Student: The target is a GatB/YqeY domain-containing protein, with this sequence: MSLKDRLLNDMKESMKNKDKDRLSVIRMARAAILNAEKEKMRELEEGEVIEVLAREVKQRKESLPEFEKGNRPDLVEKIQREIDVLMEYLPKQLTETEIEDIVRQTIMELGANSLKDMGKVMGKLMPQLKGRADGSLVNKIVKQLLQ

The starting minibinder is: MAVTEEELERLLEKYFDNPEEFAERIVESGLDLEEKLEAARAFEEAYIFFGASPRAMRRAIRILEEELRR

Computed backbone of the complex, before any changes:
Amino acid sequence: MSLKDRLLNDMKESMKNKDKDRLSVIRMARAAILNAEKEKMRELEEGEVIEVLAREVKQRKESLPEFEKGNRPDLVEKIQREIDVLMEYLPKQLTETEIEDIVRQTIMELGANSLKDMGKVMGKLMPQLKGRADGSLVNKIVKQLLQ
Amino acid sequence: MAVTEEELERLLEKYFDNPEEFAERIVESGLDLEEKLEAARAFEEAYIFFGASPRAMRRAIRILEEELRR
């Protein structure tokens, strides 16, 4: 069953259960996918659907500090719940240890030894980690290992 | 037509630490306007993944898009 099929089925289930919060998030996710399909003038492949959903999660995580500073715990909780729903549809996320192992292997394979090599390392990592890891954490780990 | 993975790796290697220079160079380059846009968008997408917002790249893309419409 594809992610698009899961989203449709879960939308119908949320309507039956009258779960307004979950329904709202699923509708937004489906709209984001449809908008991306309009831009490409074709249906998205499964990997592309994953990338759309990962972007929605990232955008929400990036907005949290502003609401925390604004003393809006109601919005922080709402946004966190939205993130939790979206994460149900993403593939298993890599742990920090798993990310570090991949980064170390990539650095070794490229012969990278300094921050001058950072772009080379990042370019090799992106296809492997897209949708499976927080790119900001990857960035931090690469800097630590290249010093 | 699409920027290859190897081309993107080379661009990141050269410009990851100085996206402002890439933005300037791509706008002034001798590439086709569509090639400029494709390269600029591919580079910006990589930055977004890694948690950075390359404002210079967004501005460069806007300039190129406006020029394409002429």

Tutor: All the structures and binding outcomes here come from computation, not measurement.

Student: Would F to W at position 49 and F to Y at position 50 be expected to raise or lower binding?

Tutor: Lower it, most likely. These helix 3 phenylalanines cover a largely nonpolar target patch: F49 meets M126, L129, K130 and G135, while F50 meets M122, M126, G135 and V138. The candidate has no reliable placement. Tryptophan's bulk may be awkward, but the two effects can't be separated.

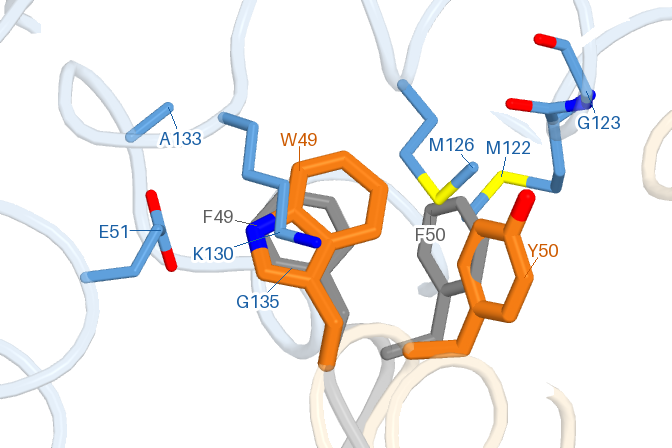
Positions 49 and 50 change to W and Y near target M122, M126 and K130, with old side chains gray, new ones orange and the target blue. These views use one predicted model apiece and draw its polar contacts as dashes; only those that persist from model to model count as bonds in the text.

Student: How do L to A at position 12 and I to L at position 48 look?

Tutor: Poor; predicted binding deteriorates. L12, on helix 1, rests against target G123, while I48 only grazes target K58. The new pose is uncertain. Glycine leaves room for a neighbor's side chain, and alanine may be too short to fill it.

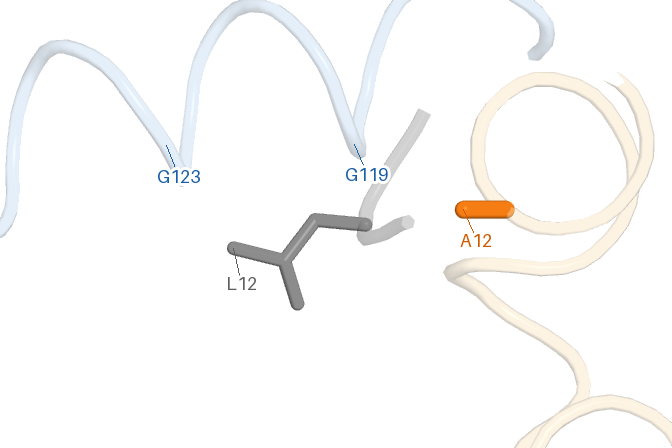
L to A at position 12, overlaid on the earlier pose, near target G119 and G123.

Student: How would A to P at position 2 and R to W at position 41 change the interaction?

Tutor: They are predicted to strengthen it. Neither original residue has a steady contact. Now P2 lies against target R42 and E45, and W41 against target K40, whose long carbon chain suits an aromatic ring. The binder's E38 also gains a salt bridge with target R42, and its L68 meets target M41. Both mutations carry forward, sharing the credit.

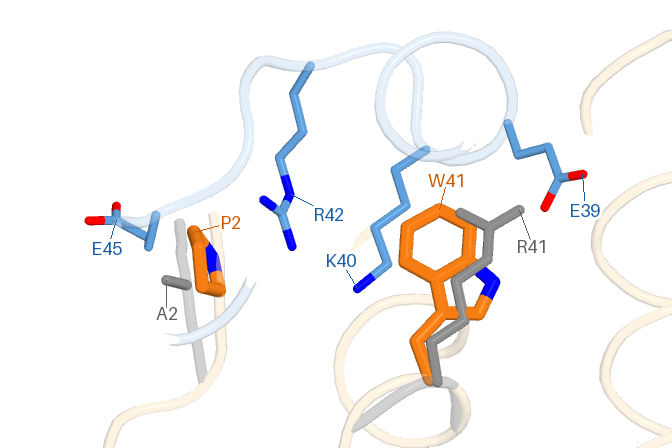
A to P at position 2 and R to W at position 41 near target K40, R42 and E45, with the old binder overlaid on the new pose.

Student: Are E to F at position 38 and E to K at position 65 predicted to make the binder less effective?

Tutor: Yes, it is expected to be less effective. K65, on helix 4, gains a salt bridge to target E39 and touches target M41. But F38 can only lean on target R42 where glutamate pairs with its charge, and P2 loses that arginine too. The losses seem to outweigh the gains.

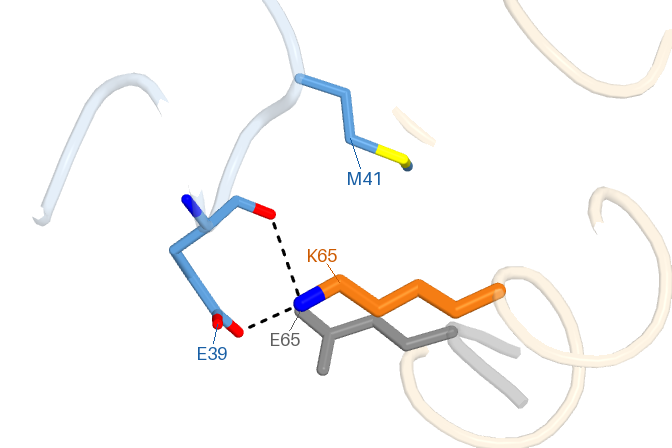
E to K at position 65 beside target E39 and M41.

Student: How does the candidate with L to S at position 12 and F to Y at position 50 compare with the best design so far?

Tutor: Its predicted affinity falls far short, and its placement is unclear. Small, polar serine probably can't replace leucine against target G123. F50's packing and its backbone hydrogen bond to target N139 are also at stake, so serine isn't isolated as the cause.

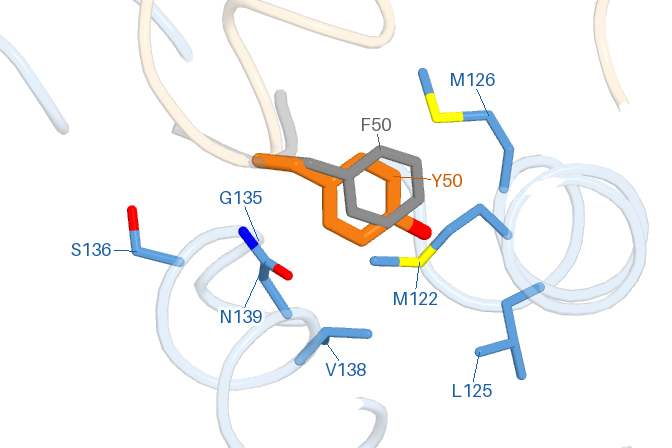
F to Y at position 50, overlaid on the earlier pose, near target M122, M126 and N139.

Student: Would W to R at position 41 and F to E at position 49 be predicted to raise or lower binding?

Tutor: They are expected to lower it sharply, leaving no dependable pose. The first removes the ring against target K40, and the second puts a charge where F49 covers target M126 and L129. Since the starting design already has R41, I suspect the glutamate more.

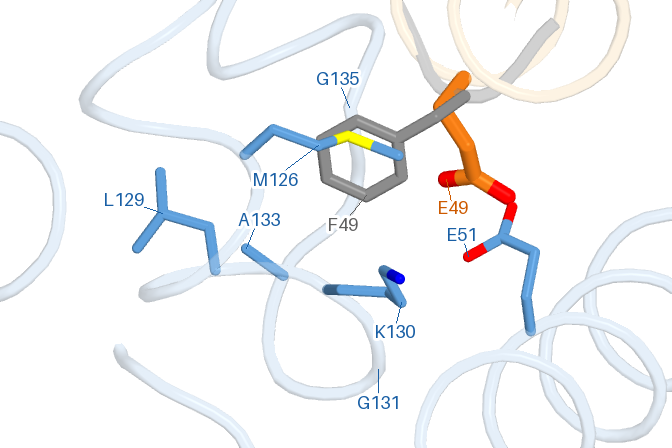
F to E at position 49, overlaid on the earlier pose, near target M126, L129 and K130.

Student: How do L to A at position 8 and E to V at position 13 look?

Tutor: Very poor; modelled binding deteriorates badly, with no clear docking. L8 only brushes target M126, and E13 lies along target K120. Such modest contacts don't explain the drop well, though both mutations could disturb helix 1.

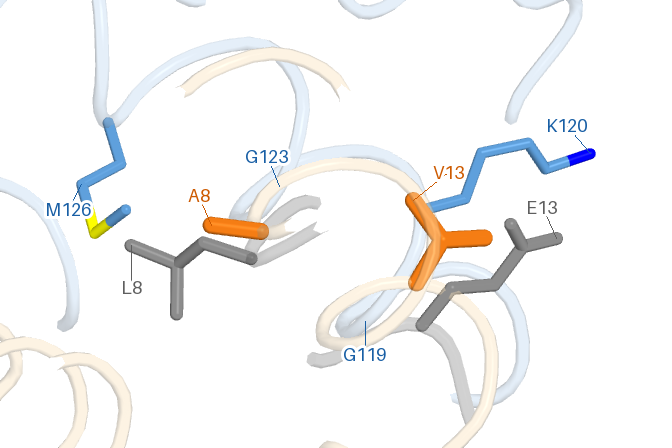
L to A at position 8 and E to V at position 13 near target K120 and M126.

Student: How would F to R at both positions 49 and 50 change the interaction?

Tutor: They are predicted to weaken it greatly. Both rings on target M122, M126, L129 and V138 are gone, and no convincing pose remains. Burying two positive charges there, close to target K130, is probably costly.

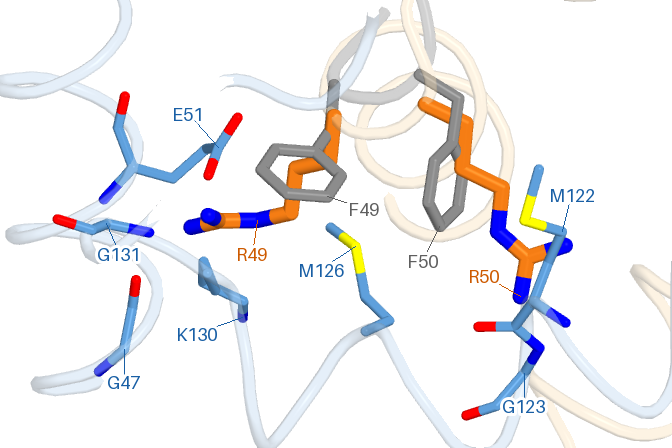
F to R at positions 49 and 50, overlaid on the earlier pose, near target M122, M126 and K130.

Student: Are E to L at position 9 and F to M at position 16 expected to make the binder less effective?

Tutor: Yes, far less in the prediction, and the pose becomes doubtful. Leucine can't keep E9's salt bridge to target K124. Flexible methionine may also fit less well than the F16 ring, which sits in a loop against target M118, G119 and M122.

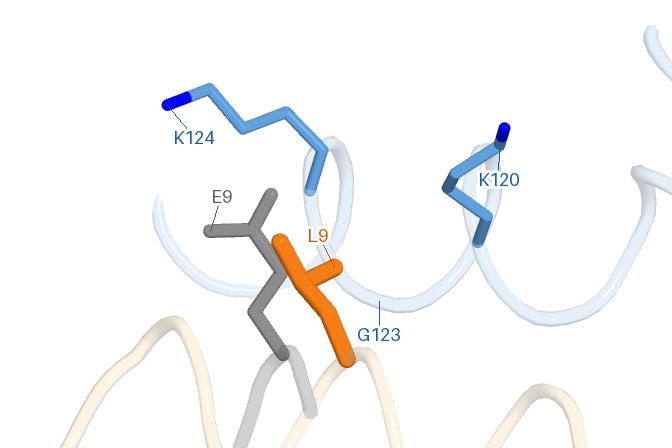
E to L at position 9 near target K120, G123 and K124.

Student: How does the candidate with A to K at position 46 and G to I at position 51 compare?

Tutor: It falls well short in predicted affinity and finds no settled position. A46 sits against target M126, possibly with no room for lysine. G51 skims target K58 and S136 from a loop that may depend on glycine's flexibility.

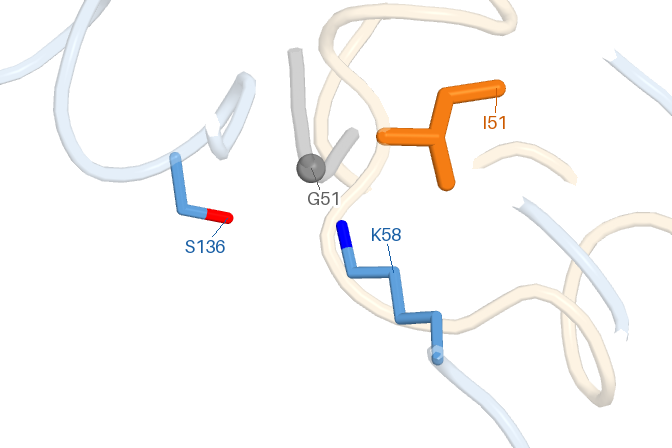
G to I at position 51 near target K58 and S136.

Student: Would F to Y at position 16 and F to H at position 50 be expected to raise or lower binding?

Tutor: Lower it considerably, the prediction suggests. Both original rings touch target M122, and both replacements are more polar. Histidine also offers less greasy surface to target M126 and V138. With the pose unresolved, either could be responsible.

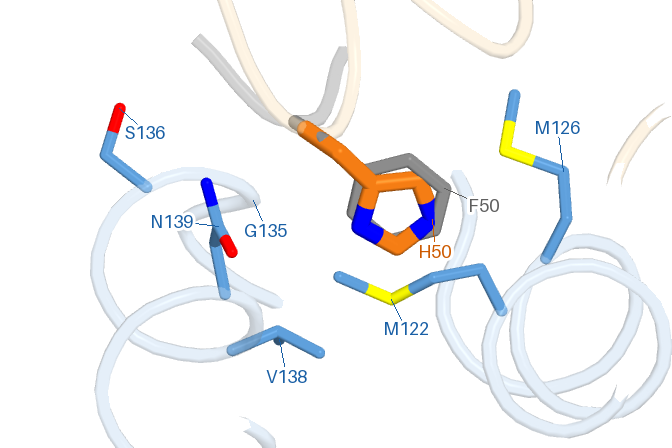
F to H at position 50, overlaid on the earlier pose, near target M122, M126 and V138.

Student: How do L to F at position 8 and E to D at position 9 look?

Tutor: Poor again, with a steep predicted decline and no trustworthy pose. Aspartate keeps the charge but may not reach target K124 as E9 does. Phenylalanine might crowd the spot where L8 brushes target M126.

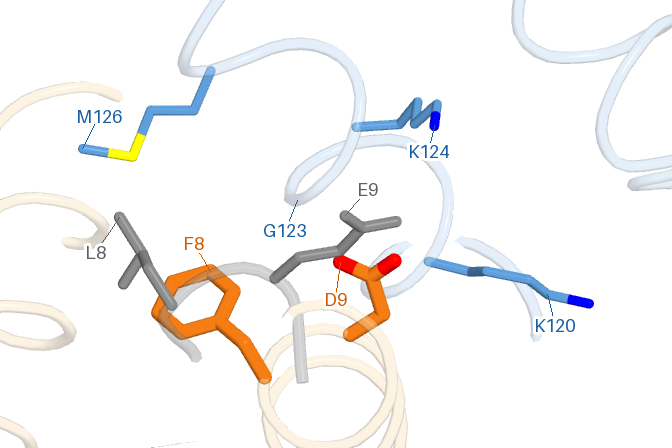
L to F at position 8 and E to D at position 9 near target K124 and M126.

Student: How would E to D at position 13 and A to W at position 46 change the interaction?

Tutor: They are expected to weaken it severely, and the placement is uncertain. Aspartate has less length to lay along target K120. Tryptophan, like lysine earlier, may overfill alanine's space against target M126.

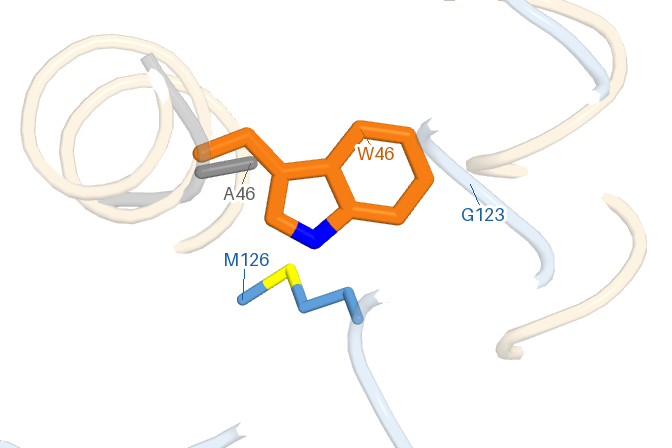
A to W at position 46 near target G123 and M126.

Student: Are E to R at position 34 and E to D at position 45 predicted to make the binder less effective?

Tutor: No, it is expected to be more effective. E34 has no steady contact, whereas R34 hydrogen-bonds to the backbone of target K40, despite the positive target R42 nearby. D45 keeps the salt bridge to K40 and, in this model, is no longer close to the negative target E48. Either change could help, and both carry forward.

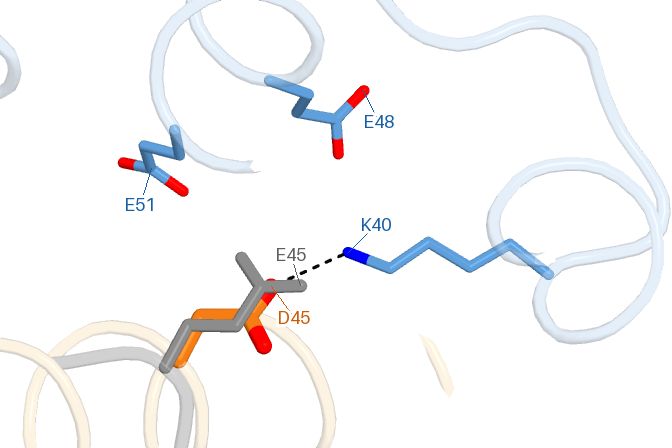
E to D at position 45 near target K40, E48 and E51.

Student: How does the candidate with E to N at position 13 and W to L at position 41 compare with the best design so far?

Tutor: Its predicted affinity is much lower, with no firm pose. Both mutations shrink a side chain resting on a target lysine, E13 on K120 and W41 on K40, so lost packing is a plausible cause.

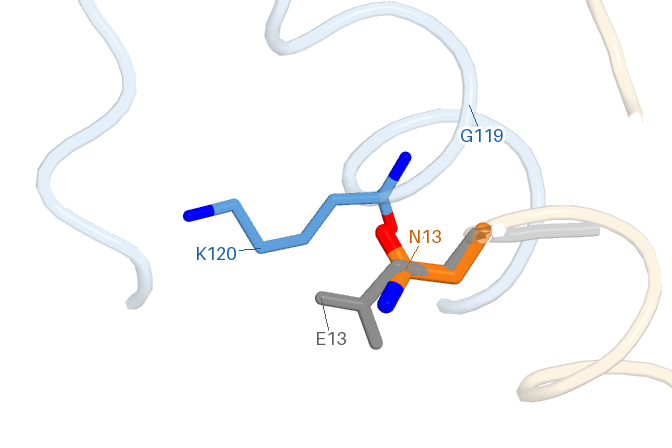
E to N at position 13 near target G119 and K120.

Student: Would E to D at position 38 and F to Y at position 50 be predicted to raise or lower binding?

Tutor: Neither; they are expected to leave it about unchanged, and they aren't kept. D38 preserves the salt bridge to target R42. Y50 retains phenylalanine's contacts and adds others, including hydrogen bonds to the backbone of target M122 and M126. Tyrosine can fit here, which suggests its partner mutations matter more in the earlier candidates containing it.

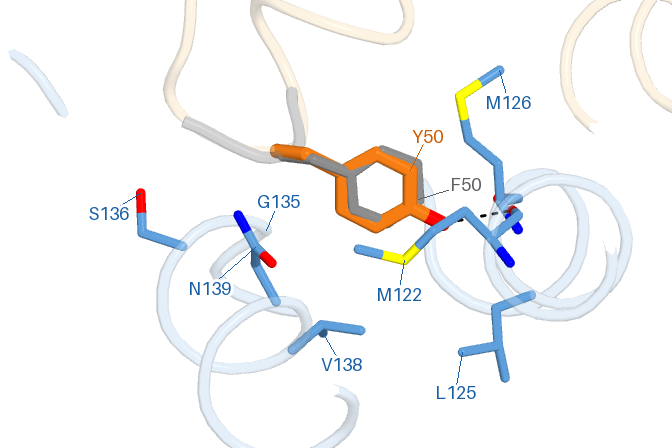
F to Y at position 50 near target M122, M126, V138 and N139.

Student: How do D to S at position 17 and S to D at position 53 look?

Tutor: Very promising: predicted binding improves greatly, and both carry forward. In their loops, D17 grazes target L115, K116 and M118, S17 grazes only L115 and M118, and position 53 makes no steady contact either way. Elsewhere, the binder's I48 gains packing on target R55, while D45 nears the like-charged target E48. Removing a charge beside nonpolar residues may help, but the contacts don't explain so large a gain.

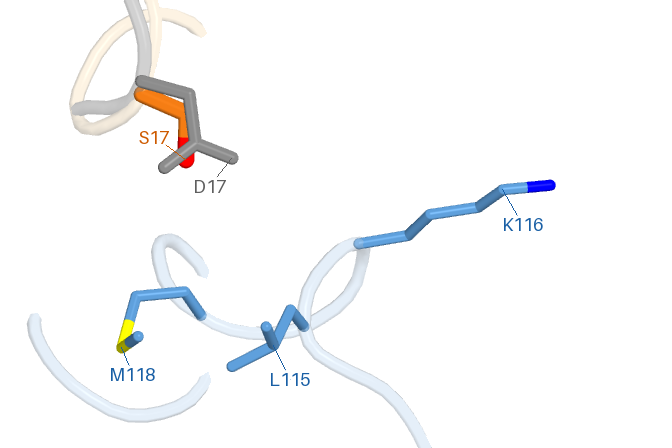
D to S at position 17 near target L115, K116 and M118.

Student: How would G to D at position 30 and L to I at position 33 change the interaction?

Tutor: They aren't predicted to change it much. Neither position holds a steady target contact before or after, and these mutations aren't kept.

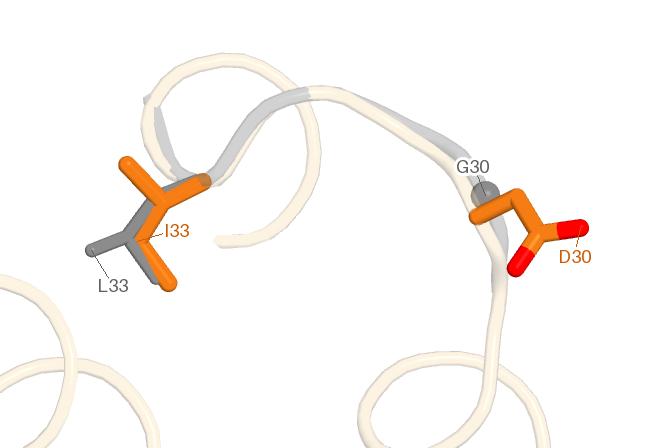
G to D at position 30 and L to I at position 33, with no target residue near enough to draw.

Student: Which design is best overall, and what does this target want?

Tutor: The best carries P2, S17, R34, W41, D45 and D53, and is predicted to bind far better than the start, with a confidently modelled interface. Its sequence is: MPVTEEELERLLEKYFSNPEEFAERIVESGLDLREKLEAAWAFEDAYIFFGADPRAMRRAIRILEEELRR

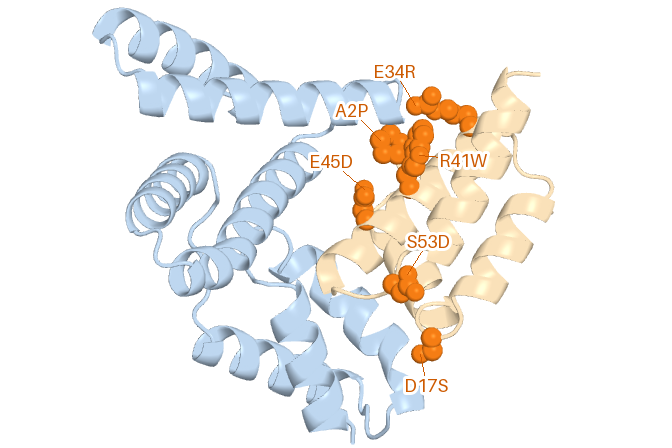
The final complex, with the target pale blue, the binder pale orange and side chains that differ from the start as orange spheres.

Tutor: The predictions favor aromatic rings at binder positions 16, 49 and 50, covering the nonpolar patch around target M118, M122, M126 and L129. Phenylalanine serves at all three, and tyrosine is tolerated at 50. Nearby, they favor a small A46, leucine at 12 against target G123, and full-length glutamates at 9 and 13 beside target K124 and K120.

Around target K40 and R42, they favor P2, R34 and W41, with acidic side chains at 38 and 45 for salt bridges. The loop pair S17 and D53 is favored too, for unclear reasons.

They argue against charges at 49 and 50, bulk at 46, shorter side chains at 9, 12, 13 and 41, and losing the acid at 38. Because every candidate pairs two mutations, these single-position preferences remain inferences.